Client: The target is a bacterial 4'-phosphopantetheinyl transferase domain-containing protein: MEILGVGTDIEIINSFRAKPYDGHKVLYNKIFSKAEISYCLNKNDSYASFAGKFCAKEAVIKAFKHTNLFDIISVEIINNANGEPEAFTNGNKLHCFLSISHTNDQALAFCVAYA

The starting binder is a nanobody: QVQLVESGGGLVQAGGSLRLSCAASRSDLVTFDVGWYRQAPGKQRELVADITPDEITNYADSVKGRFTIARDNAKNTAYLQMNSLKPEDTAVYYCNAKHVWKPGLELWGQGTQVTVSS

Modelled complex:
């Protein structure tokens, strides 16, 4: 296994609470897929979940810099049956390890791209 | 690295029009509020207009009805249409981008001169 890149991102969850989905739907739909929005809105803390998925998208883009993967909307973060995040572009699973964590205040994601 | 580049400034007679453009390189401005500021000699830099990703606009009172801000996501560009120009609109105009979720992440262009003669 060859490591092709790493990426990380950290976000302030309150930044997302201050610009919530209600009243900012155009913004959210430019960044998150319908599936991602539905997932996050069903969580007990929706904005920790949104911040987490945004972190994950940013971390993936940073880890895949070598492939010219660029649009944050084109990276979709979907949780599998075990609740683990996986990254997709155009319906294809990206070859990476991805982890998301948060406190009450901040979300963080870490991504390792592999061959 | 994202870089903002302004264009469209110049010399124009009072009553005339100019269209300023602000283009971002390498990256999508979709997560940014985009704005235009201006600074005349001896004065503080002031907000002229801004536009959110949801296309909500805000204008300084001095330009309402004369200036229109817009963004074109396909071209990764923001525009300031300046009509009915007055000598007091003479200034250096700066494009600004502020990230909607990353506090403190703010980008500035180099500025473009607009001169309105009597």
């Amino acid at each position: 296994m060859e490591i092709l890149g790493v990426g990380t991102d950290i976000e302030i969850i309150n930044s997302f609470r201050a610009k919530p989905y209600d009243g900012h739907k155009v913004l959210y739909n430019k960044i998150f897929s319908k599936a991602e929005i539905s997932y996050c809105l069903n969580k007990n803390d929706s904005y920790a979940s949104f911040a987490g998925k945004f972190c994950a998208k940013e971390a993936v883009i940073k880890a895949f810099k070598h492939t010219n993967l660029f649009d944050i909307i084109s990276v979709e973060i979907i949780n599998n049956a075990n609740g683990e995040p996986e990254a997709f572009t155009n319906g294809n699973k990206l070859h990476c390890f991805l982890s998301i964590s948060h406190t009450n205040d901040q979300a963080l994601a870490f991504c390792v791209a592999y061959a | 690295q994202v870089q903002l580049v302004e264009s469209g400034g110049g010399l124009v007679q009072a009553g005339g029009s100019l269209r300023l453009s602000c283009a971002a390189s390498r990256s999508d401005l979709v997560t940014f509020d985009v704005g235009w500021y201006r600074q005349a000699p001896g004065k503080q830099r002031e907000l002229v207009a801004d536009i959110t990703p949801d296309e909500i606009t805000n204008y300084a009172d001095s330009v309402k009805g004369r200036f229109t801000i817009a963004r074109d996501n396909a071209k990764n560009t923001a525009y300031l249409q300046m009509n009915s120009l007055k000598p007091e609109d003479t200034a250096v105009y700066y494009c600004n981008a502020k990230h909607v979720w990353k506090p403190g992440l703010e980008l500035w262009g180099q500025g473009t001169q607009v001169t309105v003669s009597s």

What is the site like?

Consultant: The target offers a hydrophobic patch around F16, L27, Y28, I31 and F54, bordered by acidic D9 and E11 and basic K19 and K30. Numbering is sequential along each chain, without an antibody scheme. All structures and binding changes here are computed from predicted interfaces, not measured.

Client: The first trial makes binder changes P53→I in CDR2 and P103→R in CDR3, where the prolines touch target L27 and I12 respectively. Is this variant worse at binding than the start?

Consultant: No, they're predicted to be comparable, so the start remains the running best. I53 meets target K19 instead, while R103 only grazes target E11 and I12.

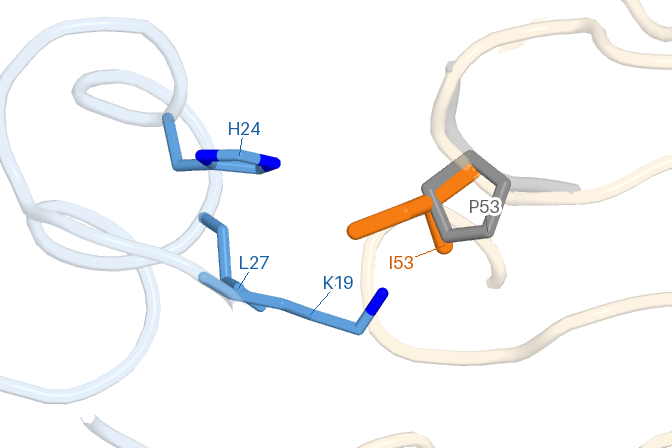
P53→I, with the old binder overlaid on the new pose: old side chain gray, new orange, and target K19, H24 and L27 blue. Only one of the repeated predictions is pictured each time, with dashes for its possible hydrogen bonds; only those that persist from model to model count as bonds in the text.

Client: Binder D54 touches target H24 and hydrogen-bonds to the backbone of target V26 and L27. P53→F with D54→E: keep or toss?

Consultant: Toss; predicted binding worsens greatly. The variant cannot be placed reliably on the target, so no contacts explain the loss.

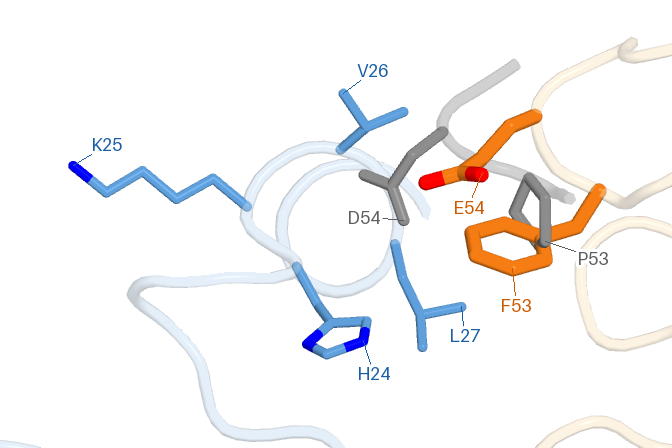
P53→F and D54→E beside target H24, K25, V26 and L27.

Client: In CDR3, K102 forms salt bridges with target D9, E11 and E58. Does the binder bind better with K102→R?

Consultant: No, about the same in the model, and lysine stays. Arginine bridges the same acids, suggesting that positive charge matters more here than shape.

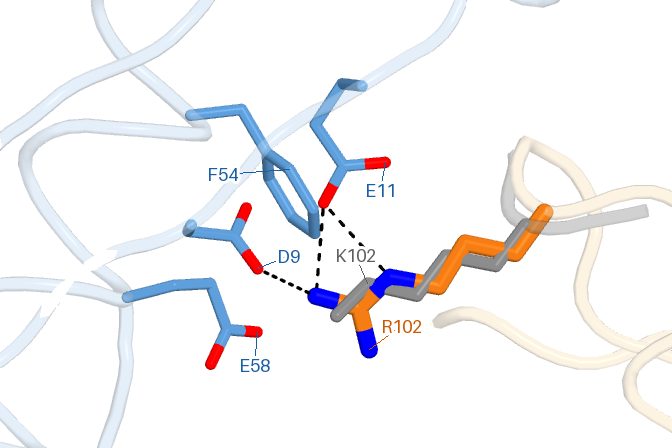
K102→R with target D9, E11, F54 and E58.

Client: Binder W101, in CDR3, spreads across the hydrophobic patch, while D54 holds the target backbone. Is the D54→T, W101→L variant worse than the running best?

Consultant: Yes, it's predicted to bind worse. T54 touches target V26 and L27 without the hydrogen bonds. L101 keeps a backbone bond to target S15 but rests only against F16. Either loss could be responsible.

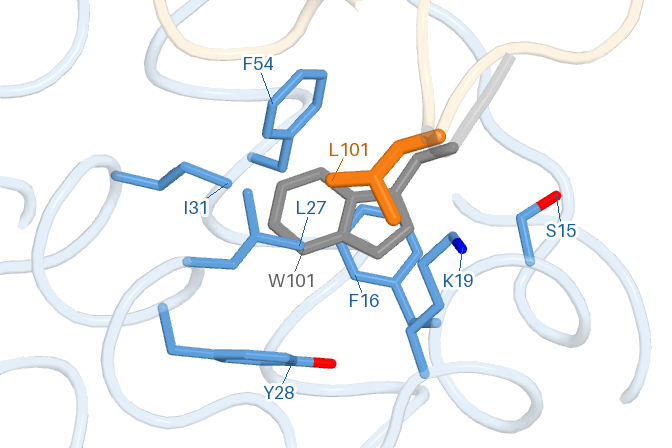
W101→L amid target S15, F16, L27, Y28 and F54.

Client: In CDR1, D28 lies near the like-charged target D71, and V30 touches target K30. D28→E with V30→D: keep or toss?

Consultant: Keep; predicted binding improves, making this the running best. Both new acids form salt bridges with target K30, and binder T31 gains contact with target L27. Trading repulsion for attraction plausibly helps, though neither change can be credited alone.

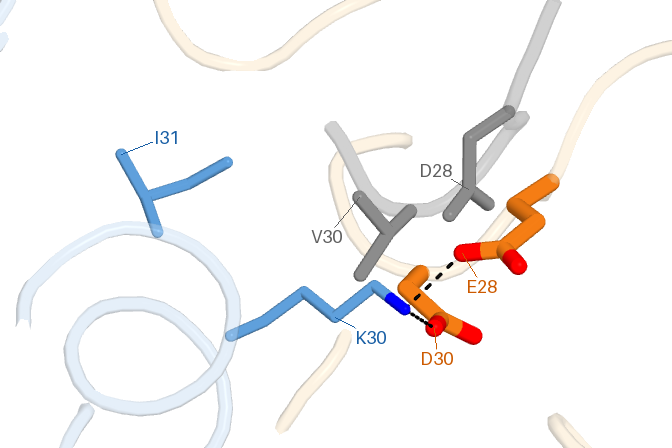
D28→E and V30→D near target K30 and I31.

Client: T31, in CDR1, now rests against target L27 and I31. Is binding better with T31→G?

Consultant: No, it's predicted to be far worse. Glycine merely brushes target L27. Removing the side chain probably costs packing at the patch's edge and may loosen the loop.

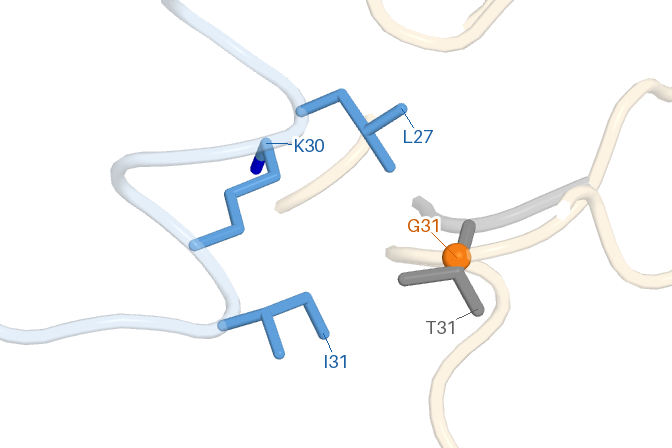
T31→G with target L27, K30 and I31.

Client: Binder D30 pairs with target K30. Is the D30→P variant worse at binding than the running best?

Consultant: Yes, worse in the model. Proline still touches that lysine, but the salt bridge goes, as does binder T31's contact with target L27. Beyond removing a charge, proline's rigid ring may distort CDR1.

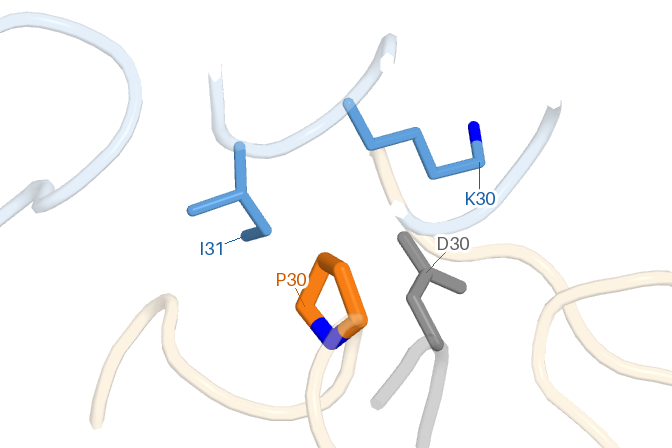
D30→P beside target K30 and I31.

Client: Binder T31 contacts target L27 and I31, while I56 in CDR2 skims target G23 and H24. T31→W with I56→L: keep or toss?

Consultant: Toss; predicted binding falls sharply. W31 reaches target K30, I31 and I73, and L56 leans on target H24. Those contacts don't explain the drop, though tryptophan may be too bulky here.

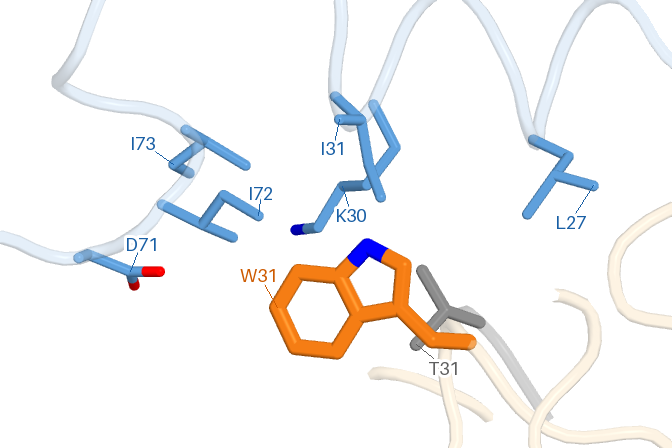
T31→W among target L27, K30, I31 and I73.

Client: Binder W101 covers target S15, F16, L27, Y28, I31, F32 and F54. Does W101→F bind better?

Consultant: No, the prediction is about the same, so the running best is unchanged. Phenylalanine reaches all of those except F32. A smaller aromatic ring apparently suffices for this patch.

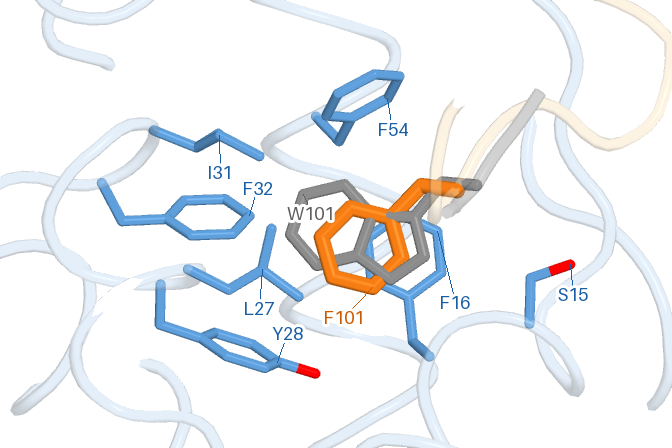
W101→F against target F16, L27, Y28, F32 and F54.

Client: Binder T31 and P53 both touch target L27. Is the T31→V, P53→F variant worse than the running best?

Consultant: Yes, its predicted binding is much worse. V31 preserves threonine's contacts, and F53 meets target K19, H24 and L27. However, binder D54 loses its hold on target H24 and the K25 backbone, and binder D33 loses a salt bridge to target K19. The large ring may displace its neighbors, but valine could also contribute.

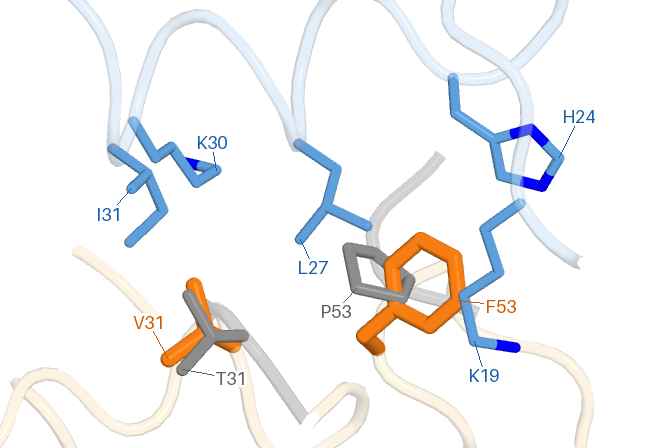
T31→V and P53→F with target K19, H24, L27 and I31.

Client: Binder E28 pairs with target K30, and W101 covers the patch. E28→Q with W101→V: keep or toss?

Consultant: Toss; computed binding worsens. Q28 has no stable partner, and V101 reaches only target S15, F16 and F54. Both the missing charge and the reduced hydrophobic coverage could matter.

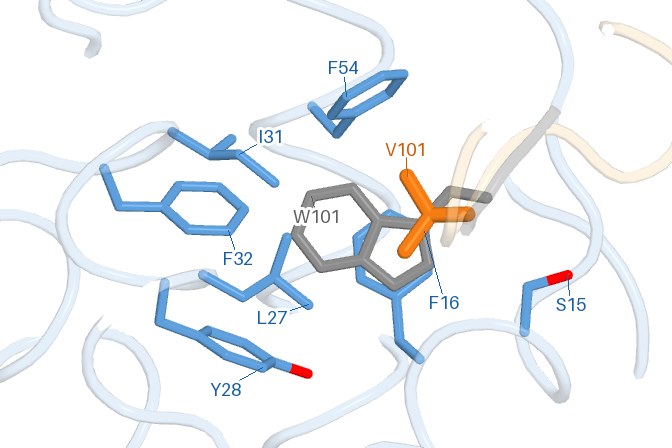
W101→V amid target S15, F16, L27, Y28 and F54.

Client: Is binding better with E28→L and P53→E, replacing binder residues that meet target K30 and L27 respectively?

Consultant: No, it's expected to be far worse. L28 makes no lasting contact. E53 gains a salt bridge to target K19, but binder D54 loses its bonds to the backbone of target K25 and V26. The new charge pair seemingly cannot offset the losses.

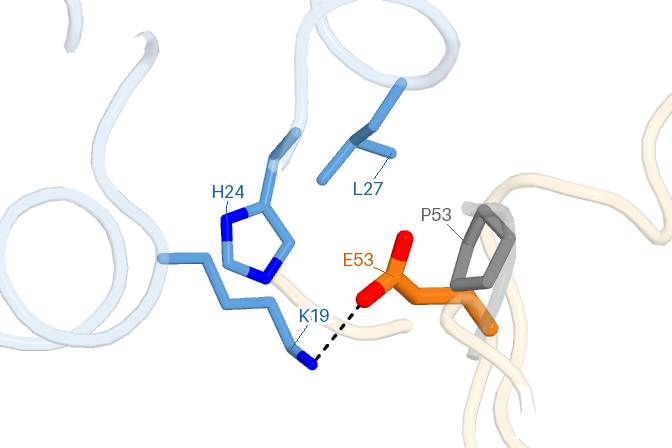
P53→E near target K19, H24 and L27.

Client: In CDR2, T52 grazes target K19, and D54 bonds to the backbone of target K25, V26 and L27. Is the T52→A, D54→E variant worse?

Consultant: Yes, far worse by prediction. A52 has no steady partner, and E54 retains only contact with target H24. Glutamate keeps the charge, but its extra length may spoil the hydrogen-bond geometry. Alanine's share of the loss is unknown.

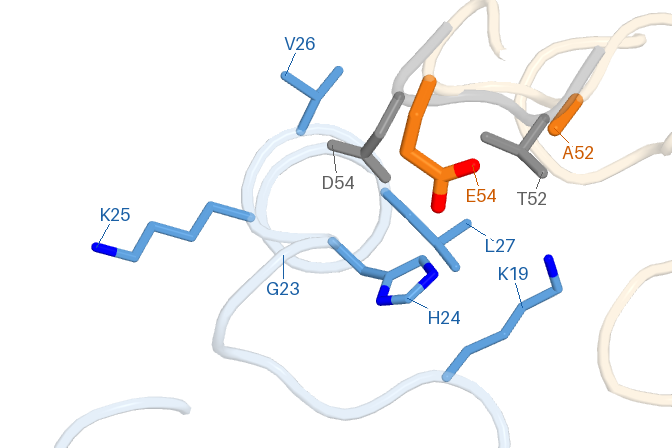
T52→A and D54→E with target K19, H24, K25, V26 and L27.

Client: Binder T31 sits against target L27 and I31, with P53 also on that leucine. T31→I with P53→I: keep or toss?

Consultant: Toss; modelled binding worsens greatly. Binder I31 touches only target I31, and binder I53 keeps target L27. Binder D54 again loses target H24 and the K25 backbone, so the added bulk may upset nearby polar contacts.

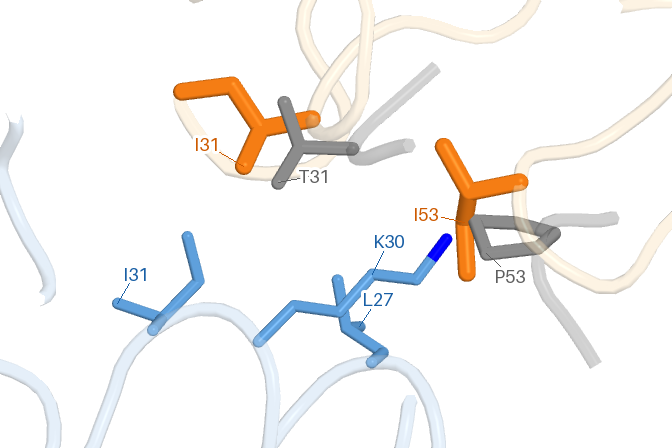
T31→I and P53→I beside target L27, K30 and I31.

Client: Binder P53 rests on target L27, and W101 on the patch. Does the binder bind better with P53→G and W101→F?

Consultant: Yes, it's predicted to, and both changes enter the running best. G53 makes a backbone hydrogen bond to target K30, which now forms a salt bridge with binder E55 and loses the one with binder D30. F101 covers the patch and bonds through its backbone to target S15. Since W101→F alone is comparable, glycine probably makes the difference, perhaps by letting CDR2 resettle, though it may need the phenylalanine.

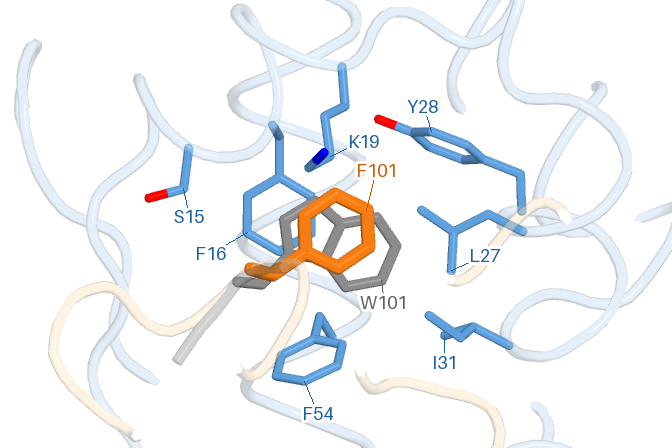
W101→F with target S15, F16, K19, L27, Y28 and F54.

Client: Binder D54 now touches target H24 and L27, bonding to the latter's backbone. Is the D54→L variant worse than the running best?

Consultant: Yes, predicted binding is far worse. Leucine touches only target H24, and binder G53 and E55 both lose target K30. Its side chain cannot hydrogen-bond, so this single change suggests that aspartate's polar grip positions the whole loop.

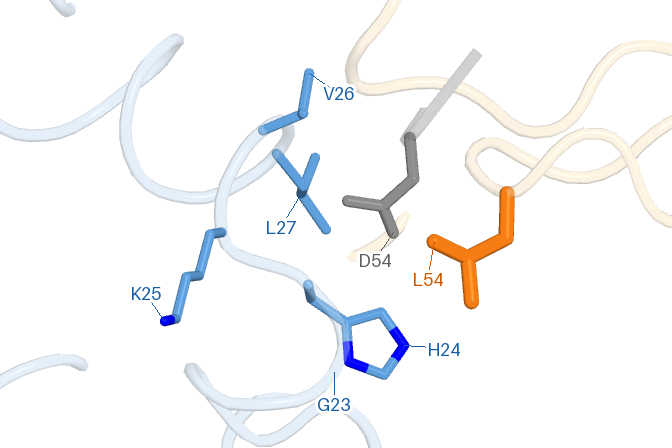
D54→L beside target H24, K25, V26 and L27.

Client: Binder D30 still touches target K30, without a salt bridge. D30→V: keep or toss?

Consultant: Keep; predicted binding improves, and the running best regains its original valine. V30 lies against target K30, and binder T31 gains target F54, although CDR3 sheds some contacts. With binder E55 pairing with the lysine, a nonpolar side chain may suit this spot better than an unpaired acid.

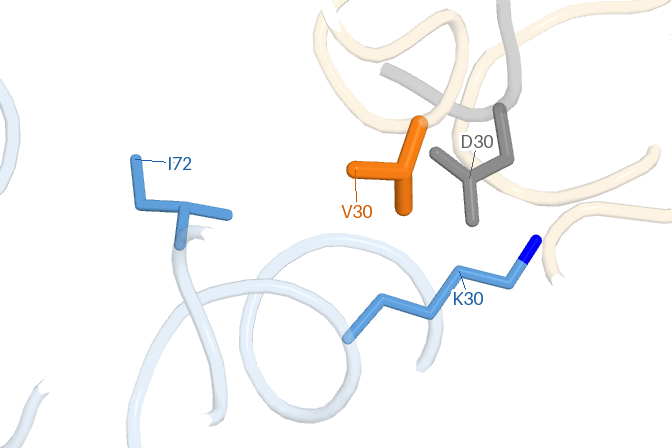
D30→V near target K30 and I72.

Client: Binder D54 hydrogen-bonds to target H24 and the L27 backbone, while F101 occupies the patch. Is binding better with D54→S and F101→Y?

Consultant: No, far worse in the model. S54 only skims the target, and Y101 loses target K19, L27 and Y28 while gaining I31. Serine may be too short, and tyrosine's hydroxyl may suit the patch poorly; this trial cannot separate them.

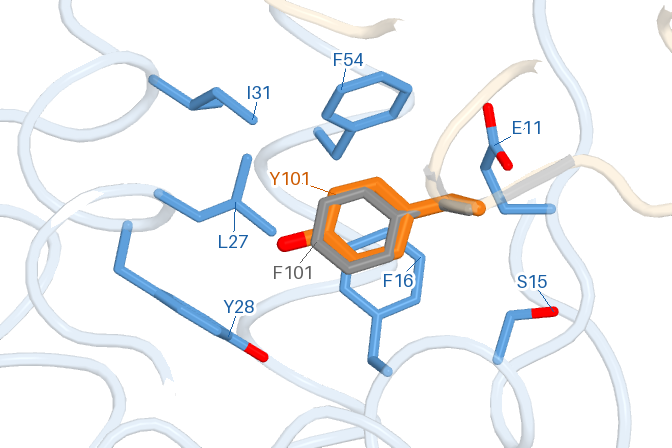
F101→Y amid target S15, F16, L27, Y28, I31 and F54.

Client: Binder G53 bonds to target K30, and D54 to target H24 and L27. Is the G53→D, D54→S variant worse than the running best?

Consultant: Yes, it's predicted to bind much worse. D53 forms a salt bridge with target K19, but S54 hardly reaches target G23 and H24, and binder E28 loses target D71 and I72. An acid one position over apparently cannot replace D54.

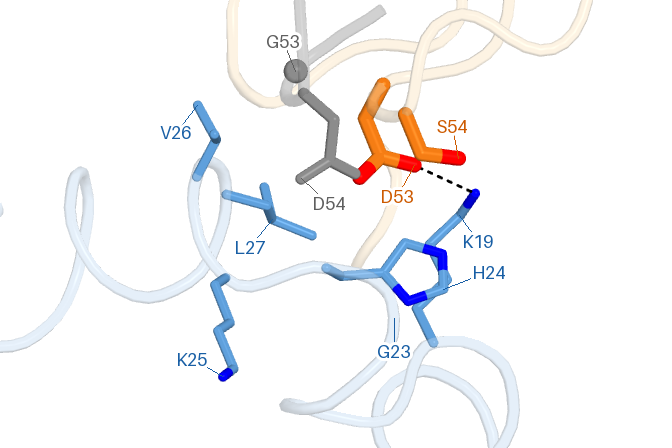
G53→D and D54→S with target K19, G23, H24 and L27.

Client: Which design is best overall?

Consultant: The one carrying D28→E, P53→G and W101→F, predicted to bind far better than the start, with a confidently modelled interface: QVQLVESGGGLVQAGGSLRLSCAASRSELVTFDVGWYRQAPGKQRELVADITGDEITNYADSVKGRFTIARDNAKNTAYLQMNSLKPEDTAVYYCNAKHVFKPGLELWGQGTQVTVSS

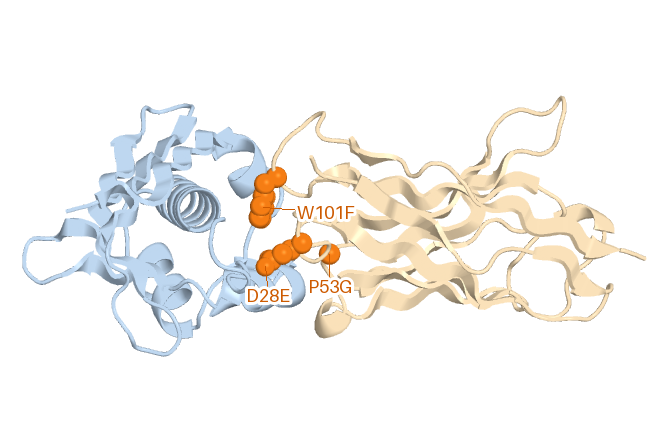
The final complex, with the target pale blue, the binder pale orange and side chains that differ from the start as orange spheres.

Client: So what does this target want from a binder?

Consultant: In CDR3, the predictions favor phenylalanine or tryptophan at 101 to cover the target's hydrophobic patch, and lysine or arginine at 102 to meet target D9 and E11. In CDR2, they favor aspartate at 54, hydrogen-bonded to target H24 and the L27 backbone, flanked by G53 and E55 engaging target K30. In CDR1, they favor threonine at 31 against target I31, F54 and I72, and glutamate at 28, which ends up bonded to the target I72 backbone despite the nearby acid D71. Valine is preferred at binder position 30 once CDR2 pairs with target K30.

They disfavor replacing binder T31 or D54: every such variant fares worse, though only T31→G and D54→L are isolated changes. Proline at 30 is also disfavored. Variants with leucine, valine or tyrosine at 101, phenylalanine or an acid at 53, or an uncharged residue at 28 lose too, but always alongside another change. Extra contacts are no gain in these predictions when they come at the cost of D54's grip on the target backbone.